# Tuning a nanobody against a DUF4124 protein

The target was a DUF4124 domain-containing protein from Comamonas kerstersii, possibly just one domain of it.

Target sequence: MQAAPETSAPDQDKAREAAQRKAEEDERKKHEARQAEVRRSNCQRARAMQASLQSGALHAYVNEKGERGLMTDAQRQAELQRTQAAIKDNCR

Starting nanobody (VHH): EVQLVESGGGLVQAGGSLRLSCVASGITSGLYTMAWYRQPPGNERDWVATIFFLSINYADSVKGRFTVSRDNAKNTLYLQMNSLEPEDTATYYCWDVASDIWGQGTLVTVSS

A model of the two together, with the target as the first chain:
């Protein structure tokens, strides 16, 4: 009742563990790269919007009631605060 | 001039979800302000949400259920609609507010 194993079970377990660890590392690196790309893109867009809001450019806007108009000074200041927060969060 | 094409509408049961897409093409520089509107059968267009650059505002009736997002690389605006109710039945339009250009709309029907 003897069978000669073709490969040892500890070697297969070691290979399986190494493959899983590599797969987890690869997914972590992909996630980090995607987040860095998003952050850099958000930074560029936020700085461009800050410049546009500070220049006095006219922006079409829709208020909280769904009414179209030009952005008011109050709306411009509120959007500038949001844009500055986005810069702080994404442009480090 | 920008052109807008909505898609993703269809029939869904109450409580379900759909994601709408609005693909912008043509001259797309300066698409800072875009909005979603809907027109229920026999009614006027109602505001759903507006995105101004990085800021999003929602109508009270959809807050917490609908989410707007944007993929600038694809010039695509999304509307994720969750917990749909029969009252959400409408043709959904995207709108470039600055140019006053509307898409042709996509029909969403929510059955009870």
């Amino acid at each position: 009742m003897q069978a000669a194993p073709e490969t040892s079970a500890p070697d297969q377990d070691k290979a399986r563990e190494a493959a899983q660890r590599k797969a987890e590392e690869d997914e972590r690196k992909k996630h980090e790269a995607r987040q860095a790309e998003v952050r850099r893109s958000n930074c560029q867009r936020a700085r461009a919007m800050q410049a546009s809001l500070q220049s006095g450019a006219l922006h079409a806007y829709v208020n909280e009631k769904g009414e179209r108009g030009l952005m008011t000074d109050a709306q411009r200041q509120a959007e500038l605060q949001r844009t500055q927060a986005a810069i702080k969060d994404n442009c480090r | 001039e920008v052109q807008l094409v909505e898609s993703g509408g269809g029939l869904v049961q109450a409580g379900g979800s759909l994601r709408l897409s609005c693909v912008a093409s043509g001259i797309t520089s300066g698409l800072y302000t875009m909005a979603w509107y809907r027109q229920p059968p026999g009614n006027e267009r109602d505001w759903v949400a507006t995105i101004f650059f990085l800021s999003i505002n929602y109508a009270d009736s959809v807050k917490g259920r609908f989410t707007v997002s944007r993929d600038n690389a694809k010039n695509t605006l999304y509307l994720q609609m969750n917990s749909l109710e029969p009252e959400d039945t409408a043709t959904y339009y995207c709108w470039d507010v600055a140019s006053d250009i509307w898409g042709q709309g996509t029909l969403v029907t929510v059955s009870s």

The target's site combined strand residues (A60, Y61, V62, G66, R68), helical residues (including R45, M49, E79 and R82) and nearby loops. Numbering runs sequentially along each chain, without an antibody scheme.

Structures and binding outcomes alike were computed, not measured. Each trial made two swaps in the nanobody and was compared with the reference, the best design so far.

## Trial 1

Y32F + F52I drew a verdict of predicted loss. In the reference, CDR1's Y32 lay against target M49, while CDR2's F52 reached target M49, L53, H59, Y61, M71 and E79. The variant had no reliable pose, so the effects of losing a hydroxyl and a ring could not be traced.

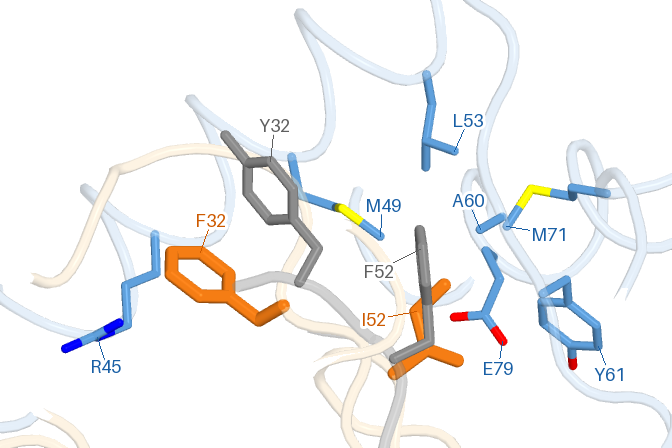
F52I and Y32F near target M49, Y61 and M71, with old side chains gray, new ones orange and target residues blue. These views use one predicted model apiece and draw its polar contacts as dashes; the text goes by what most predictions agree on, which may be fewer bonds.

## Trial 2

T33Q + F53N was expected to weaken binding. CDR1's T33 had hydrogen-bonded to the target's A60 backbone, and CDR2's F53 had covered target R45, A46 and M49. A longer side chain at 33 or a polar one at 53 may have fitted poorly, but no dependable pose emerged to check this.

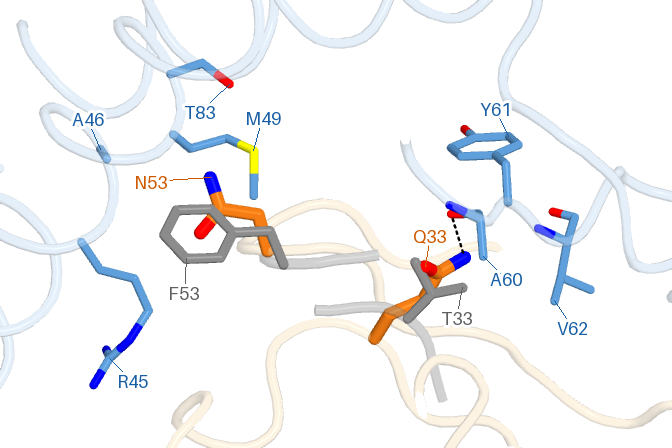
F53N and T33Q with target R45, M49 and A60.

## Trial 3

T33N + T50F was predicted to be favorable for binding. Binder N33 kept the hydrogen bond to target A60, and F50 in CDR2 touched target Y61 as well as V62. Broader coverage of the strand may have outweighed a few lost framework contacts. Both swaps entered the reference.

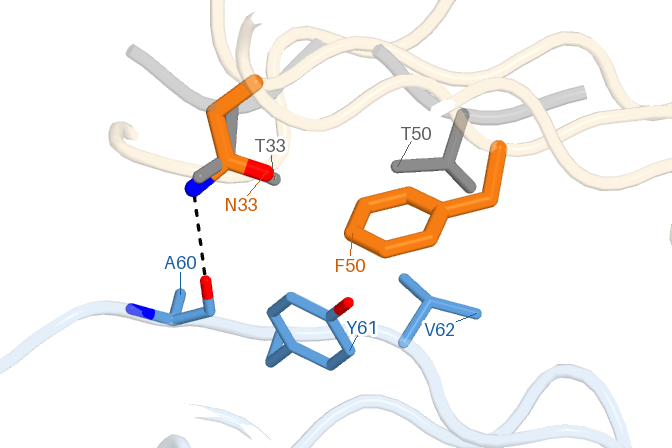
T50F and T33N with target A60, Y61 and V62.

## Trial 4

For F50T + F53L, the prediction was neutral. Threonine at 50 gave up target Y61, while leucine at 53 traded target A46 for T83, and binder L54 reached target N42. These changes may have offset each other, or the ring at 50 mattered little. The reference stayed.

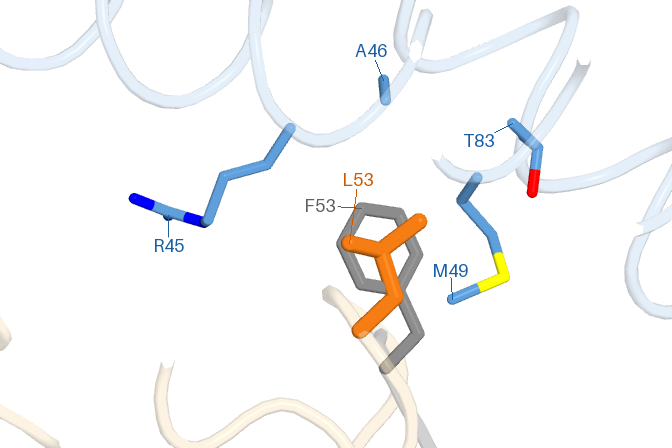
F53L with target R45, A46, M49 and T83.

## Trial 5

F50Y + F52Y was expected to leave binding about unchanged. Both rings kept most of their packing, with binder Y50 adding a hydrogen bond to the target's V62 backbone and Y52 one to target H59. Such bonds may only repay the cost of taking hydroxyls out of water. Neither swap was kept.

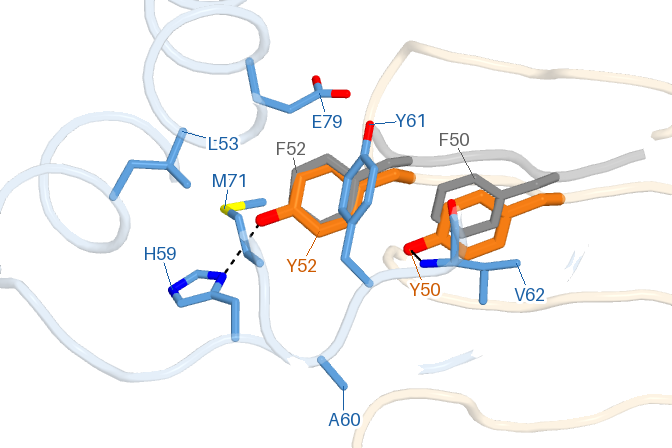
F52Y and F50Y with target H59, Y61 and V62.

## Trial 6

Y32N + F52L was unfavorable for predicted binding. Asparagine at 32 exchanged packing on target M49 and H59 for a hydrogen bond to target R45. Leucine at 52 held only target M49 and Y61. Reduced packing probably contributed, as might the new approach of binder R70 to the like-charged target R45.

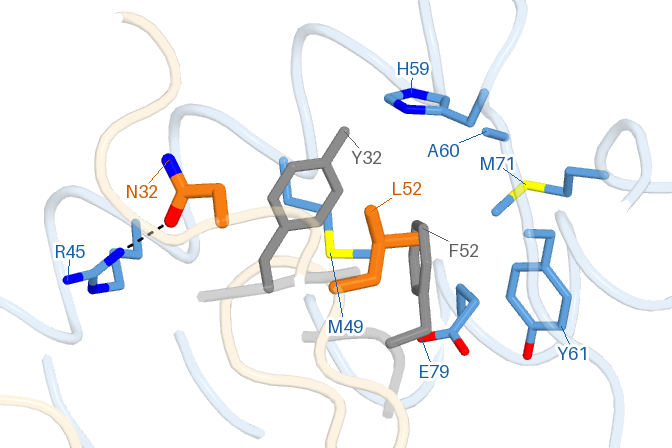
F52L and Y32N with target R45, M49 and Y61.

## Trial 7

F52L + F53Y came out as a predicted loss. Binder L52 again fell short of target H59 and M71, while Y53 touched target A48 instead of A46. Binder Y32 also left target M49. Thinner coverage around the two methionines was a plausible cause.

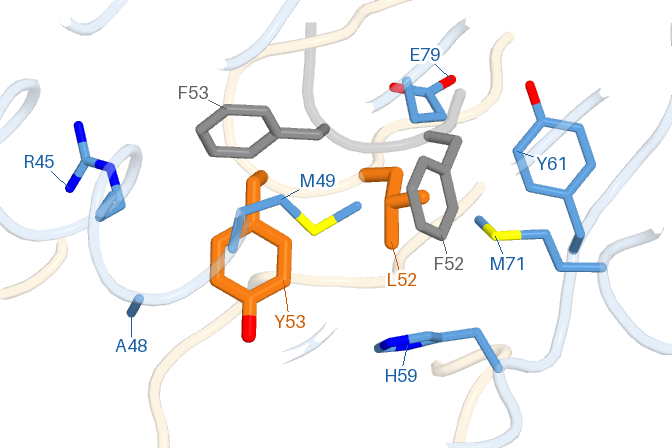
F52L and F53Y with target A48, M49, H59 and M71.

## Trial 8

N33V + V97W was expected to weaken binding greatly. Valine cannot make a side-chain hydrogen bond like that from binder N33 to target A60. Tryptophan may have crowded the spot where CDR3's V97 had nestled against target A60, V62 and R68. With no trustworthy pose, both explanations remained conjecture.

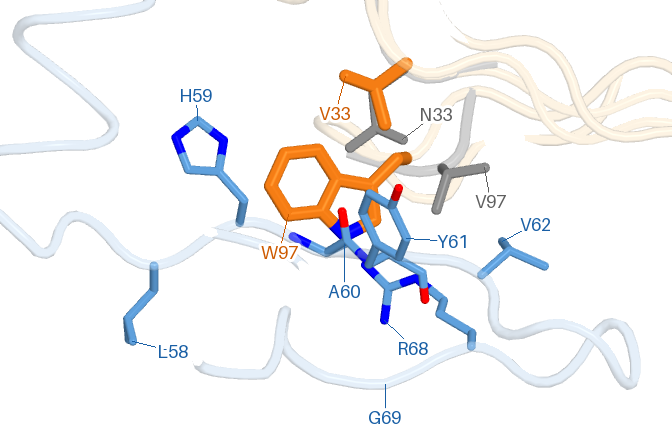
V97W and N33V, laid onto the earlier design's pose, with target A60, V62 and R68.

## Trial 9

L54F + W95F was favorable for predicted binding. CDR2's L54 had only grazed target A86, whereas phenylalanine packed against target N42, A46 and A86. In CDR3, the smaller ring at 95 still met target R68, and V97 gained target Y61. Better filling of the helical surface may have helped, though neither swap was tested alone. Both were carried forward.

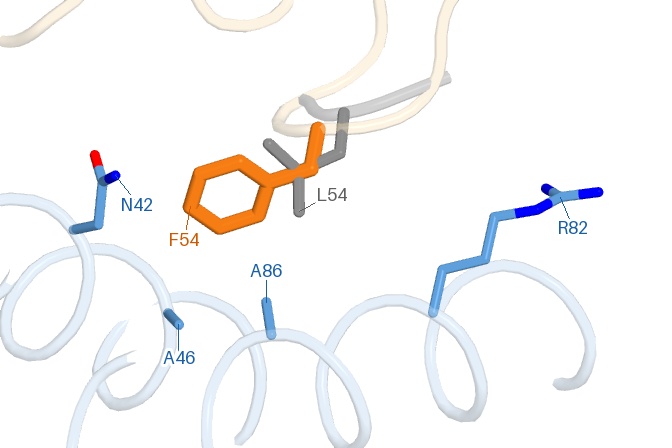
L54F with target N42, A46 and A86.

## Trial 10

The predicted verdict on F52A + S55N was neutral. Alanine at 52 retained only target Y61, and CDR2's N55 bonded to target E79 through backbone. The pose shifted, breaking hydrogen bonds to target A60 and G66 but bringing binder W47 onto target V62 and K65. Repositioning may have compensated for the missing ring. The reference was unchanged.

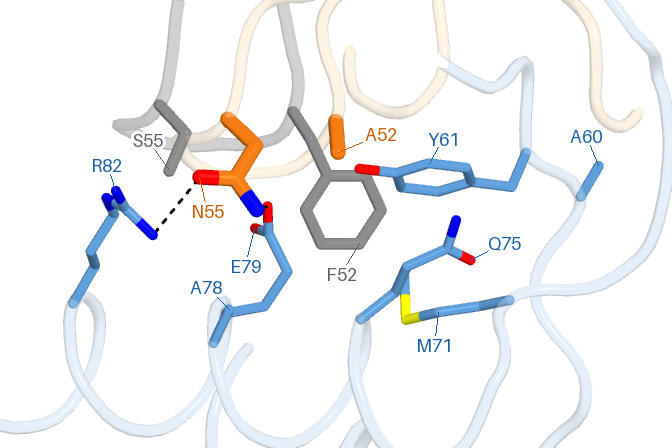
F52A and S55N with target Y61, M71 and E79.

## Trial 11

N33Y + D100G was expected to weaken binding sharply. Tyrosine at 33 lost the hydrogen bond to target A60 and hardly engaged the surface. CDR3's D100 had rested against target R68, which glycine only brushed. Both strand contacts were thus eroded, and the negative charge near the arginine was gone.

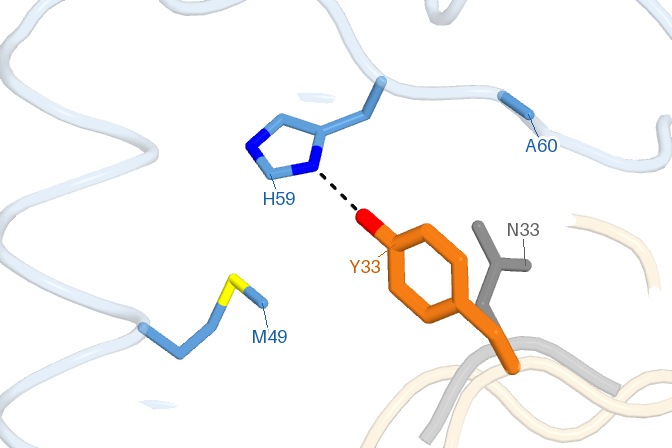
N33Y with target M49, H59 and A60.

## Trial 12

F50W + V97L was predicted to be highly unfavorable. Tryptophan at 50 reached only the same target Y61 and V62. Leucine at 97 lost both of those, and the backbone hydrogen bonds from binder 97 and 98 to target R68 disappeared. Extra bulk may have unseated CDR3, at a cost that a new salt bridge from binder D100 to target R68 did not cover.

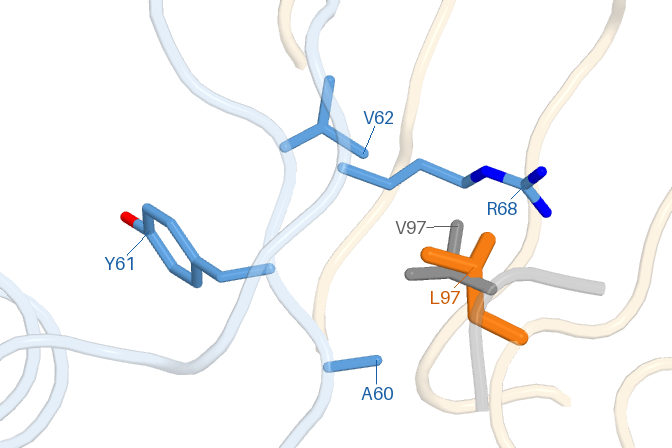
V97L with target A60, Y61, V62 and R68.

## Trial 13

F52I + F95L registered a predicted loss. Isoleucine at 52 let go of target M49 and H59, and leucine at 95 scarcely reached target R68. Both CDR3 backbone bonds to that arginine vanished again. A flat ring at 95 may support the arginine in a way leucine cannot.

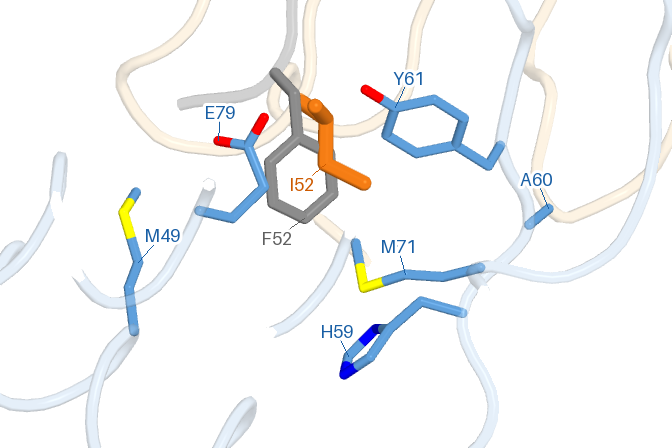
F52I with target M49, H59, Y61 and M71.

## Trial 14

F53L + N57Y was expected to strengthen binding. Leucine at 53 kept target M49 and traded R45 for T83, while binder Y32 picked up R45. CDR2's N57 had made no lasting contact, but tyrosine hydrogen-bonded to target E79 and R82 and packed against the latter. A hydroxyl-tipped ring plausibly suited this charged patch, though its effect was not isolated. This became the reference.

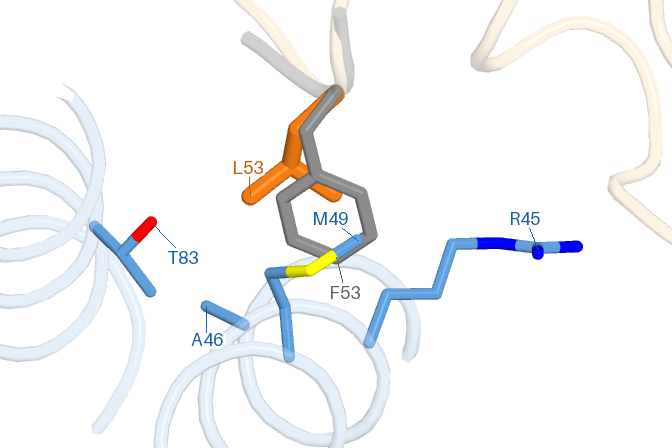
F53L with target R45, M49 and T83.

## Trial 15

F52I + L53I was unfavorable for predicted binding. Binder 52 fell from broad coverage to target Y61 alone, and binder 53 lost target T83. Isoleucine branches close to the backbone, which may have been an awkward shape in this part of CDR2.

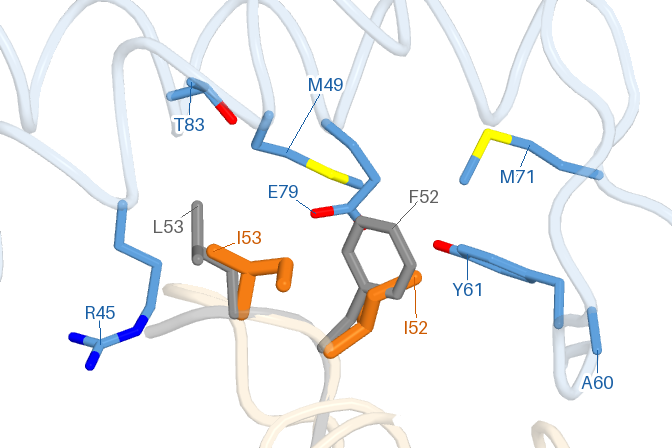
F52I and L53I with target M49, Y61, M71 and T83.

## Trial 16

Y32Q + F50W brought a large predicted loss. Glutamine at 32 touched target M49 but gave up tyrosine's packing and hydrogen bond with target R45. Tryptophan at 50 again added no partners, and binder F52 lost target Y61, hinting at crowding between the rings.

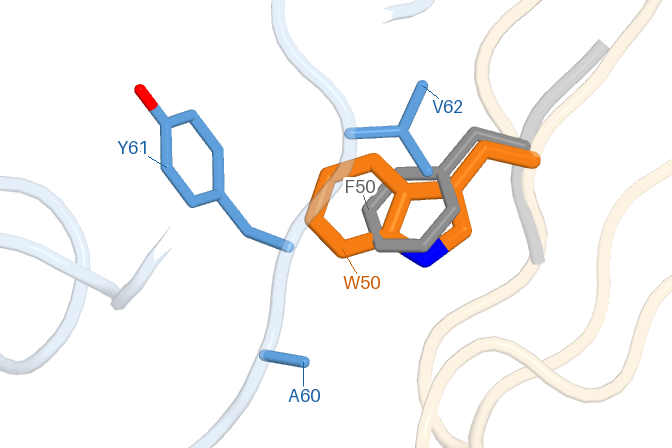
F50W with target A60, Y61 and V62.

## Trial 17

I56E + A98N was expected to make little difference to binding. CDR2 position 56 had no stable target contact before or after. CDR3 position 98 still bonded to target R68 through its backbone, which probably explained its tolerance. Nearby contacts rearranged, with binder Y32 moving from target R45 to M49. The reference held.

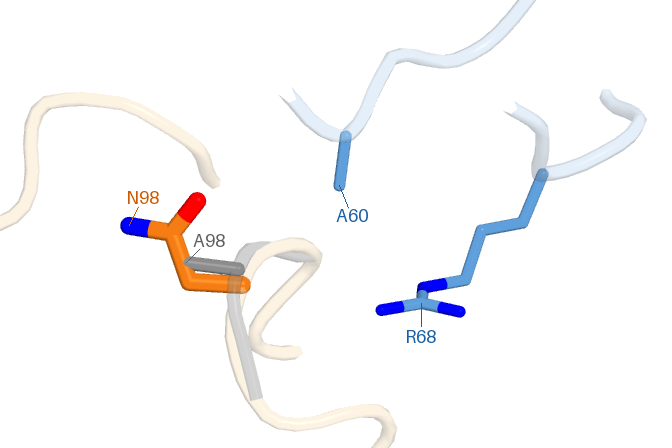
A98N with target A60 and R68.

## Trial 18

L53G + A98N was neutral for predicted binding. Binder N98 again kept the backbone bond to target R68. Glycine at 53 lost target T83 and only skimmed M49, but binder F52 gained target L53 and binder F54 gained target R45. These neighbors may have made up the deficit. Neither swap was adopted.

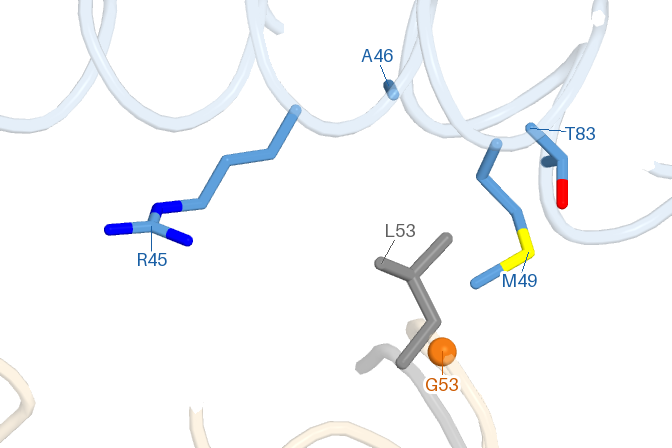
L53G with target R45, M49 and T83.

## The resulting design

The best design came from trial 14 and carried T33N + T50F + F53L + L54F + N57Y + W95F. It was predicted to bind far better than the start, with a confidently modeled interface.

Final sequence: EVQLVESGGGLVQAGGSLRLSCVASGITSGLYNMAWYRQPPGNERDWVAFIFLFSIYYADSVKGRFTVSRDNAKNTLYLQMNSLEPEDTATYYCFDVASDIWGQGTLVTVSS

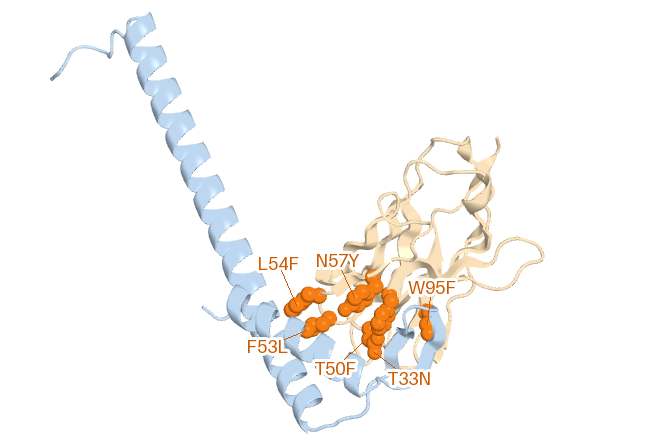
The final complex, with the target pale blue, the binder pale orange and side chains that differ from the start as orange spheres.

## What this target wants

Along the target's strands, the predictions favored precise fit. Binder 33 did best with a small polar side chain bonding to the target's A60 backbone, and binder 50 with phenylalanine or tyrosine over target Y61 and V62. Framework Y37 bonded to target G66. Around target R68, they favored a ring at binder 95, a compact V97, retention of D100, and intact backbone bonds from 97 and 98.

Toward the helices, the predictions favored aromatic binder residues: Y32 by target R45, F54 on target N42 and A86, and Y57 by target E79 and R82. Phenylalanine or tyrosine at binder 52 spanned target M49, Y61 and M71, although alanine was tolerated in a shifted pose. Binder 53 accepted phenylalanine, leucine or glycine, and 56 and 98 also had some freedom.

The predictions argued against tryptophan at binder 50, larger residues at 97, leucine or isoleucine at 52, replacing Y32, and losing the hydrogen bond at 33. Because every swap came with a partner, these preferences remain inferences from pairs.